An antibody Fv against a mycobacterial acyl carrier protein

The starting design is an antibody Fv modelled against one face of acyl carrier protein from Mycobacteriaceae.

Target: MTSFPAVSQAVLSILRDDLNVDVTRVTPDARLVDDVGMDSVAFAVGMVAIEERLGVSLSEEELLTCETVGELQAAIAAKSTDE

Starting design: VH: QVQLVQSGAEVKKPGSSVKVSCKASGGTSDVYVIGWVRQAPGQGLEWVGSVLPVIDKTNYARKFQGRVTITADKSSNIAYMELTSLRFEDTAVYYCARRDSRFLKKPSDGDGGAFAVWGQGTTVTVSS VL: QSALTQPPSASGSPGQSVTISCTGTYNDIRFTYYFSWYQQHAGKVPKLMIFEDSKRASGVPDRFSGSKSGNTASLTVSGLQAEDEADYYCSSYRSFFSPVVFGGGTKLTVL

Predicted starting complex, target first:
């Protein structure tokens, strides 16, 4: 049982490399809009990066319902098959 | 109201190239996609590729990979599709069409990722 | 979806209902797939009728409805009118930037 899983390296690399976010203080409870500062361009870039780098796609609705980095990570995990 | 106006008809020889333009006017959002869809005489619709101008990202249907280049000039709101090494089978009407995203700060003219707005089409005829 | 199969033709008399099917090849949990439907009258540009499986585009009459079950989308035209005679294309997409696949089209004839 884990109460706060660490942010995955895959998610951190998208935030850092594709979205130019300073990831040194990003935690699972960081809010995508209010804390990370994502706007419409960042959501569009993030959606493209998730599909290209991770091989899954979230719908726009699924991505927009994520409030925090942890929720985004969980949504990605729910789409992934453990290979 | 978003409108898409395309360049005029083209007659080309096999082996040459064509570049079709698509000018957008009336839109309010910077986050949108211009897709290119073609239709050969008597045939169905076929997606060629798309561009997301805000970050200049493109994707192409596998069939056209290596022969098509899609670009966008954000400052002029014009997208272009260039198709090279033309064959007789490339004779078609080429449409541009707009897809909008729900990631908007302002009201959108589009409908949820589908091709809501279409240009008038550009007829490209490849003949000897 | 890598391919979408539609019947090449469909027909009905005025006032009847007609359903056009569109079947994809697979449904993968890693992706969320949506279907859209386009109407094209002879010599005209395509017009979006249905998006996100069942939502009507602006200005589209209530007699057009869409649904999805598994990897099969359906367009139903009720109260068929002469003006509904056109080609109908389904399309599959995941998002506003994703690749797009079109079905082969269905010619709807109003008898």
């Amino acid at each position: 049982m884990t109460s706060f899983p660490a942010v995955s390296q895959a998610v951190l690399s998208i935030l850092r490399d594709d979205l130019n976010v300073d990831v040194t203080r990003v935690t699972p409870d960081a809010r995508l809009v209010d804390d990370v500062g994502m706007d419409s361009v960042a959501f569009a870039v993030g959606m493209v990066a998730i599909e290209e780098r991770l091989g899954v796609s979230l719908s726009e609705e699924e991505l927009l319902t994520c409030e925090t980095v942890g929720e985004l990570q969980a949504a990605i995990a729910a789409k992934s098959t453990d290979e | 109201q978003v409108q898409l106006v395309q360049s005029g008809a083209e007659v080309k020889k096999p082996g040459s190239s064509v570049k079709v333009s698509c000018k957008a006017s009336g839109g309010t959002s910077d986050v949108y996609v211009i897709g290119w869809v073609r239709q050969a005489p008597g045939q169905g619709l076929e997606w060629v590729g798309s561009v997301l101008p805000v970050i200049d990202k493109t994707n192409y249907a596998r069939k056209f990979q290596g022969r098509v280049t899609i670009t966008a000039d954000k400052s002029s709101n014009i997208a272009y599709m260039e198709l090279t090494s033309l064959r007789f089978e490339d004779t078609a009407v080429y449409y541009c069409a707009r897809r909008d995203s729900r990631f908007l700060k302002k009201p959108s003219d589009g409908d949820g990722g589908a091709f809501a707005v279409w240009g008038q089409g550009t007829t490209v005829t490849v003949s000897s | 979806q890598s391919a979408l199969t539609q019947p090449p033709s469909a027909s009905g008399s005025p006032g009847q209902s007609v359903t056009i099917s569109c079947t994809g090849t697979y449904n993968d949990i890693r992706f969320t797939y949506y279907f859209s439907w386009y109407q094209q009258h002879a010599g005209k540009v395509p017009k979006l009728m249905i998006f996100e499986d069942s939502k009507r585009a602006s200005g589209v009459p209530d007699r057009f409805s869409g649904s999805k079950s598994g990897n099969t989308a359906s367009l139903t035209v009720s109260g068929l009118q002469a003006e509904d005679e056109a080609d109908y294309y389904c399309s599959s997409y995941r998002s506003f930037f994703s690749p797009v696949v079109f079905g082969g089209g269905t010619k709807l004839t109003v008898l």

Residues are numbered sequentially along each chain. Heavy-chain F103, in CDR-H3, lies between the target's S40–M47 and E60–L64 stretches, while light-chain CDR-L1 follows the target's G55–S59 loop. Heavy-chain K57 and R102 and light-chain R94 pair with target E52, E61 and E51, respectively. All structures and binding effects here are model predictions, and experiments might disagree.

1. Q: Heavy-chain I55, in CDR-H2, rests against target V45. What does I55L do? A: Computed binding goes down sharply. The variant cannot be placed reliably, so its contacts are unknown; isoleucine's particular branching may matter.

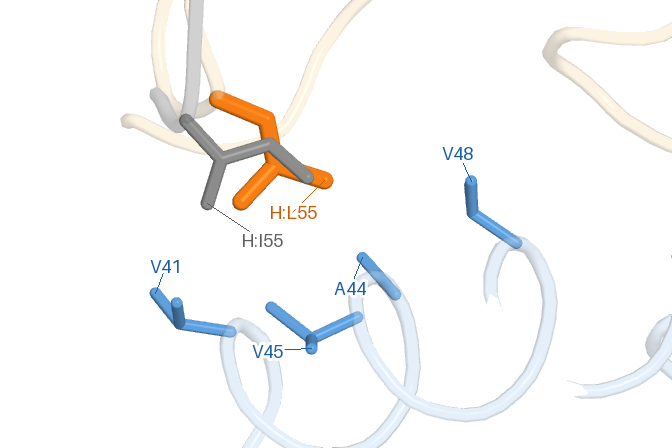
Heavy-chain I55L near target V41, V45 and V48, with the old side chain gray, the new one orange and target residues blue. These views use one predicted model apiece and draw its polar contacts as dashes; the description keeps to bonds found in a majority of the models.

2. Q: What about heavy-chain I55V with light-chain T32A, where the threonine hydrogen-bonds to target E62 and K79? A: The variant is predicted to bind worse, again without a trustworthy pose. Valine is shorter and alanine lacks the hydroxyl, but neither can be blamed individually.

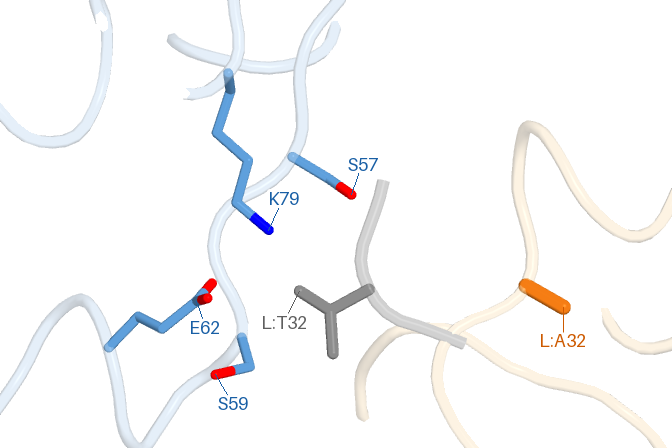
Light-chain T32A near target E62 and K79, with the variant laid onto the earlier design's pose.

3. Q: Light-chain S95, in CDR-L3, touches target M47. How does S95H fare? A: The modelled interface improves, making this the incumbent. Histidine keeps the M47 contact and adds a hydrogen bond to target E51, probably because it reaches farther than serine.

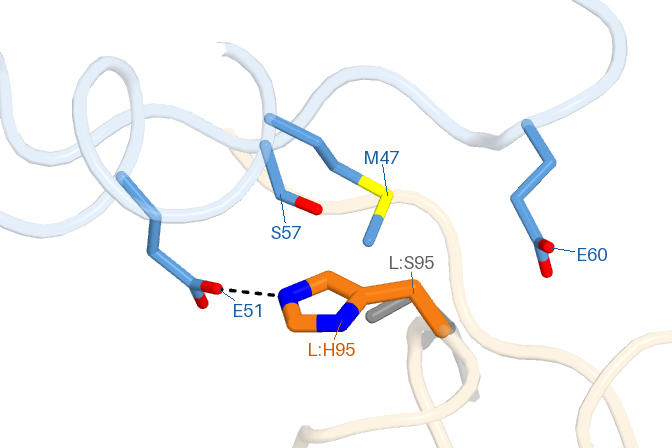
Light-chain S95H with target M47 and E51.

4. Q: Heavy-chain K106, in CDR-H3, has no lasting contact with the target. Does K106L matter? A: Computed binding holds about level, and the incumbent stays. Leucine also fails to engage, which likely explains the indifference.

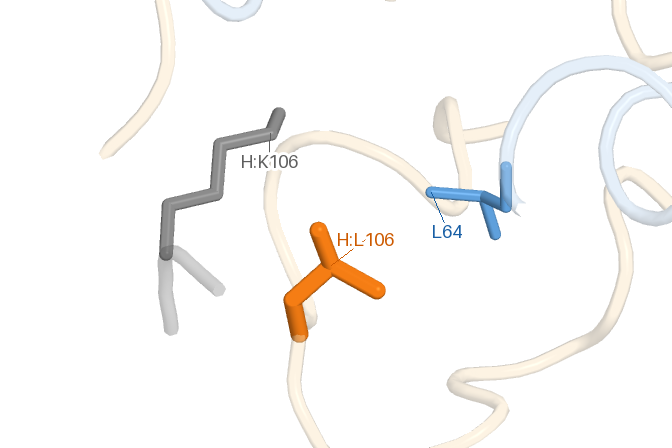
Heavy-chain K106L near target L64, with the old binder laid onto the new pose.

5. Q: Heavy-chain F103 contacts target S40, F43, A44, M47, E60, L63 and L64, and light-chain F31 lies along target G55–S57. What follows from heavy-chain F103Y with light-chain F31Y? A: The modelled interface deteriorates. Y31 gains a hydrogen bond to the G55 backbone, but Y103 retains only F43 and L64. A hydroxyl may suit that largely nonpolar patch poorly, though the pairing leaves this uncertain.

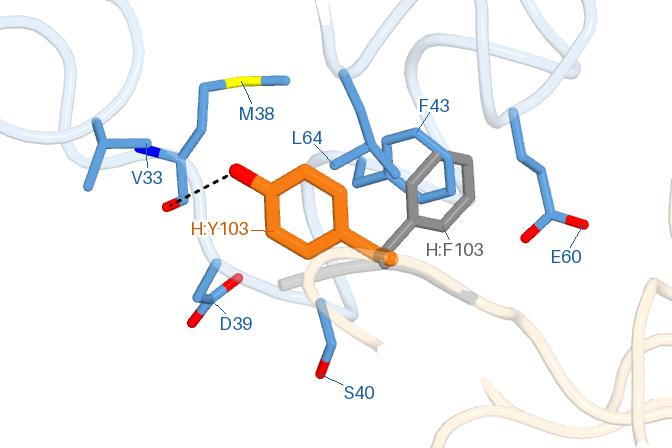
Heavy-chain F103Y with target S40, F43, E60 and L64.

6. Q: Heavy-chain P107 sits clear of the target, while light-chain F96 touches target A44, M47 and E60. What happens with heavy-chain P107R and light-chain F96L? A: Computed binding goes up, and both are carried forward. R107 finds no regular partner, L96 keeps M47 and E60, and light-chain R94 now touches target S57. Leucine might fit more easily, or arginine might suit the acidic target; their effects cannot be separated.

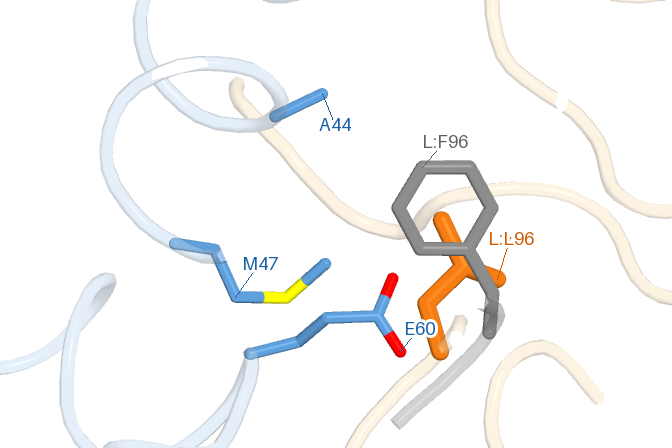
Light-chain F96L with target A44, M47 and E60.

7. Q: Heavy-chain V31 touches target S40 and V41, beside the patch F103 covers. What does heavy-chain V31L/F103G do? A: It is predicted to bind far worse. L31 additionally reaches target A44, but G103 only grazes S40, E60 and L64, and light-chain L96 loses target E60. Removing the ring plausibly leaves a gap.

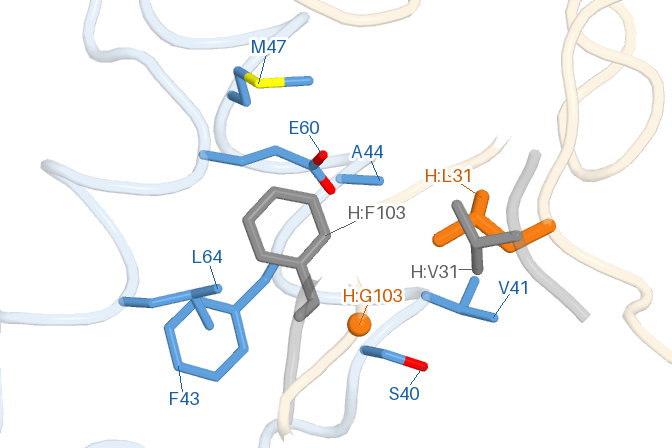
Heavy-chain V31L/F103G with target S40, V41, F43, A44, M47 and L64.

8. Q: In the incumbent, light-chain Y34 leans on target S59 and hydrogen-bonds to it. What is the effect of Y34F? A: Predicted binding is essentially unchanged, so tyrosine stays. The ring still meets S59, suggesting that the lost hydrogen bond contributes little.

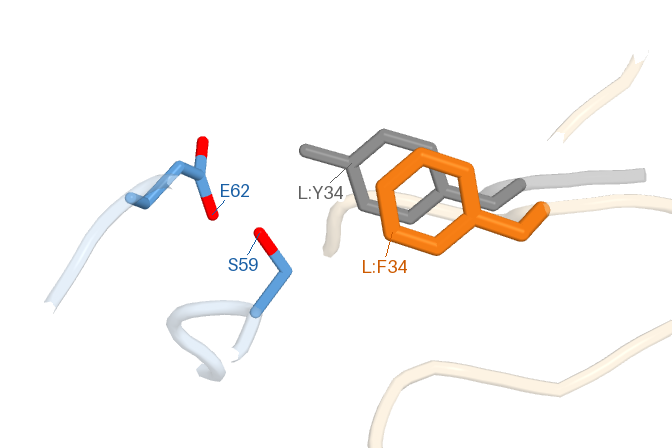
Light-chain Y34F with target S59 and E62.

9. Q: Light-chain F31 covers target G55, V56 and S57. How does F31S compare? A: Computed binding goes down. Serine just brushes S57 and K79, and neighbouring light-chain R30 loses its V56 contact and backbone hydrogen bond to S57. The ring probably helps hold the two loops together.

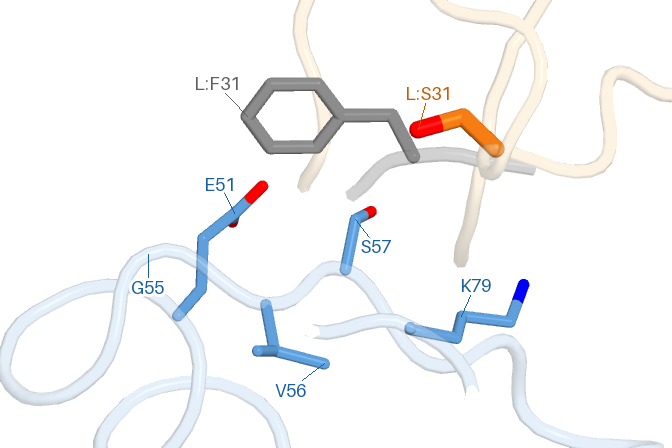
Light-chain F31S with target G55, V56, S57 and K79.

10. Q: What if light-chain Y34, with its hydrogen bond to target S59, is changed by Y34L? A: This variant is predicted to bind better and becomes the incumbent. Leucine scarcely reaches S59, so contacts do not explain the gain. Since phenylalanine was neutral, shedding the ring's bulk may be what helps.

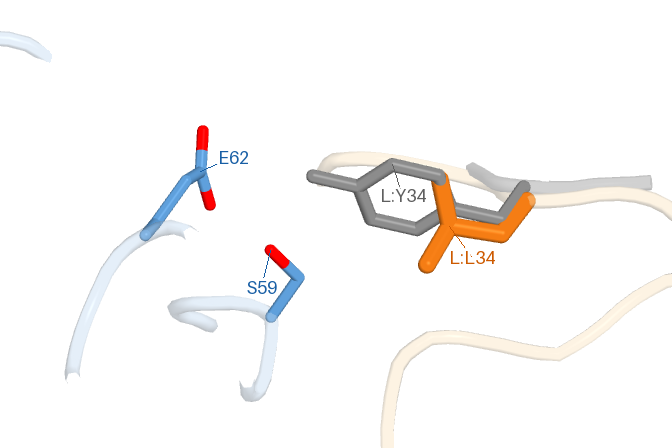
Light-chain Y34L with target S59 and E62.

11. Q: Heavy-chain R102 has a backbone hydrogen bond to target E60 and a salt bridge to E61; light-chain R30 touches target V56 and pairs backbones with S57. What comes of heavy-chain R102S with light-chain R30G? A: The modelled interface deteriorates greatly. S102 keeps only the backbone bond, G30 skims S57 and K79, and light-chain F31 and T32 lose target G55 and E62, respectively. Glycine may loosen CDR-L1, but this variant cannot apportion the loss.

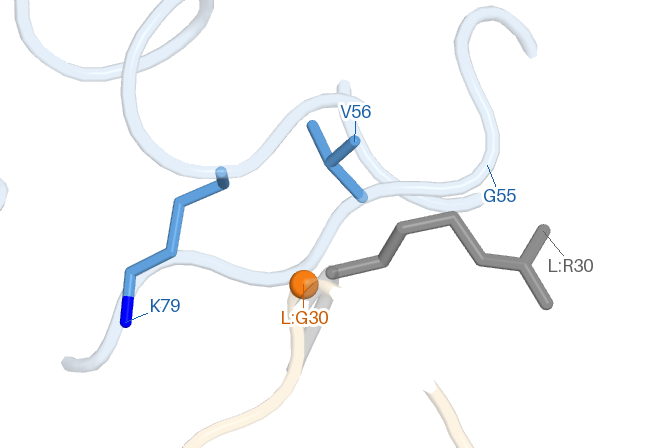
Light-chain R30G with target G55, V56 and K79.

12. Q: Heavy-chain F103 spans the patch around target F43, M47 and L64. Where does F103I lead? A: Computed binding goes down. Isoleucine reaches only F43 and E60, and light-chain L96 loses target M47. Nonpolar character alone seems insufficient without the broad, flat ring.

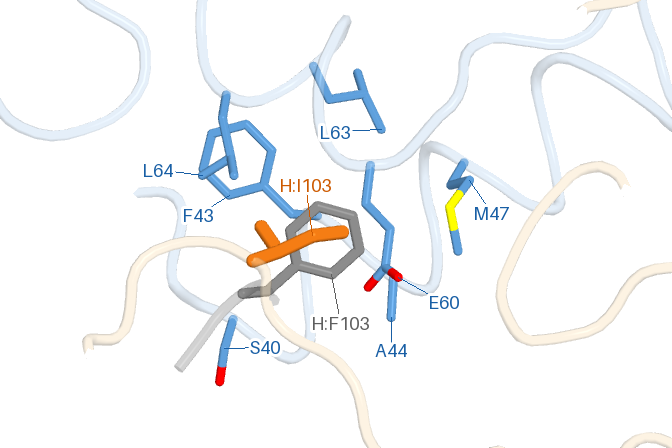
Heavy-chain F103I with target F43, M47, E60 and L64.

13. Q: Heavy-chain K106 stands apart from the target, and light-chain E52 lies near the like charge of target E61. What about heavy-chain K106L with light-chain E52N? A: The variant is predicted to bind about equally, and neither substitution is kept. L106 now touches target F43 and N52 removes the charge pairing, so these peripheral changes appear minor or offsetting.

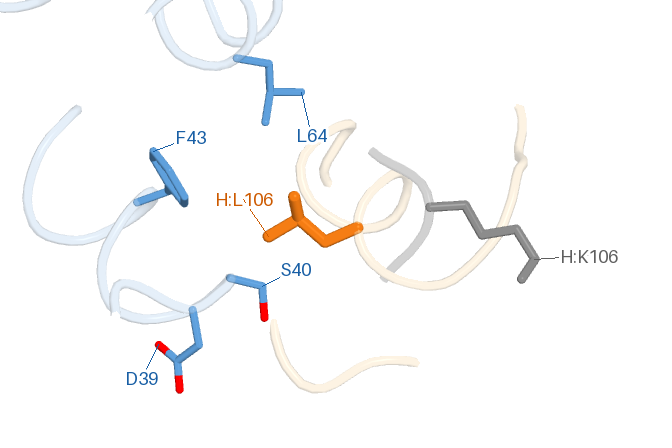
Heavy-chain K106L with target F43 and L64.

14. Q: Heavy-chain G113 lightly touches target E60, while light-chain R94 contacts target S57 and forms a salt bridge with E51. How does heavy-chain G113W with light-chain R94Q fare? A: Computed binding goes down steeply. W113 meets E60, E61 and L64, and Q94 hydrogen-bonds to S57 but gives up E51. The lost salt bridge, crowding by tryptophan, or both could be responsible.

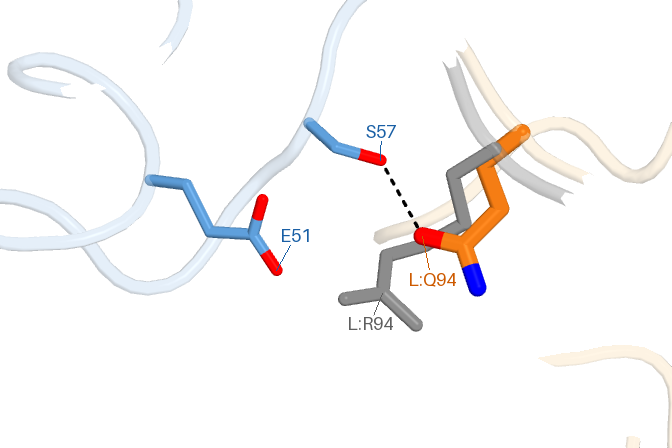
Light-chain R94Q with target E51 and S57.

15. Q: Heavy-chain R102 engages target E60 and E61. What does the charge reversal R102E do? A: Predicted binding hardly moves, and arginine stays. E102 only grazes target L64, while heavy-chain L104 gains target D39 and F43, and heavy-chain V31 gains A44. Either these compensate or the salt bridge is worth little.

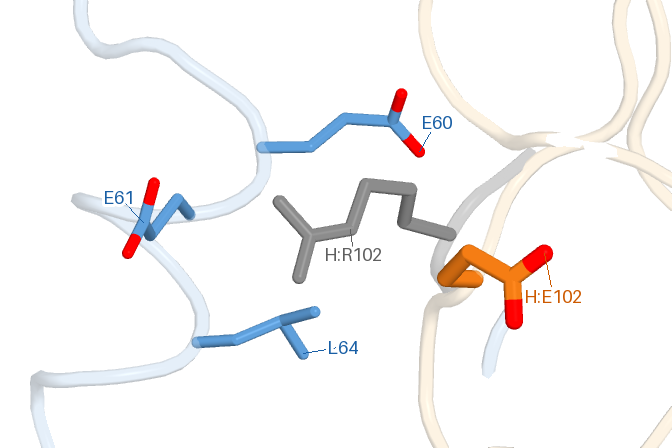
Heavy-chain R102E with target E60, E61 and L64.

16. Q: What happens when heavy-chain F103, seated among target F43, M47 and L64, undergoes F103G alone? A: The modelled interface deteriorates. Glycine makes only faint contact with S40 and L64, and light-chain L96 loses target M47 and E60. The ring apparently supports its neighbour as well as covering the patch.

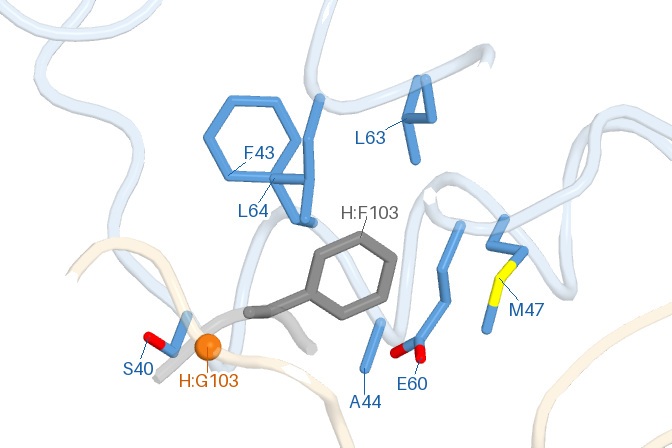
Heavy-chain F103G with target S40, F43, M47 and L64.

The overall best is variant 10, carrying heavy-chain P107R and light-chain Y34L/S95H/F96L. It is predicted to bind far better than the start, with moderate confidence in the modelled interface.

Final design: VH: QVQLVQSGAEVKKPGSSVKVSCKASGGTSDVYVIGWVRQAPGQGLEWVGSVLPVIDKTNYARKFQGRVTITADKSSNIAYMELTSLRFEDTAVYYCARRDSRFLKKRSDGDGGAFAVWGQGTTVTVSS VL: QSALTQPPSASGSPGQSVTISCTGTYNDIRFTYLFSWYQQHAGKVPKLMIFEDSKRASGVPDRFSGSKSGNTASLTVSGLQAEDEADYYCSSYRHLFSPVVFGGGTKLTVL

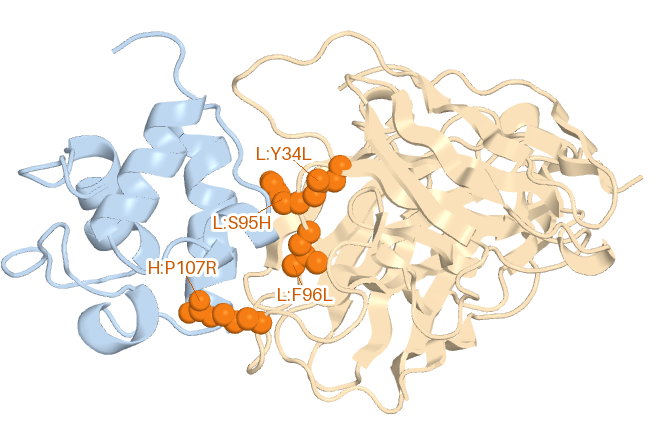
The final complex, with the target pale blue, the binder pale orange and side chains that differ from the start as orange spheres.

What does this target want? The predictions favor phenylalanine at heavy-chain 103, covering target F43, M47 and L64, and a ring at light-chain 31 along target G55–S57. They favor histidine at light-chain 95 to reach target E51, leucine over an aromatic at light-chain 34, and isoleucine over leucine at heavy-chain 55. Light-chain R30, T32, R94 and L96 and heavy-chain R107 are reasonable to keep, although each was only tested in combination.

The predictions argue against shrinking heavy-chain F103 or light-chain F31, and against assuming that every polar contact counts: the heavy-chain R102 salt bridge and the light-chain Y34 hydrogen bond can each be lost at little computed cost.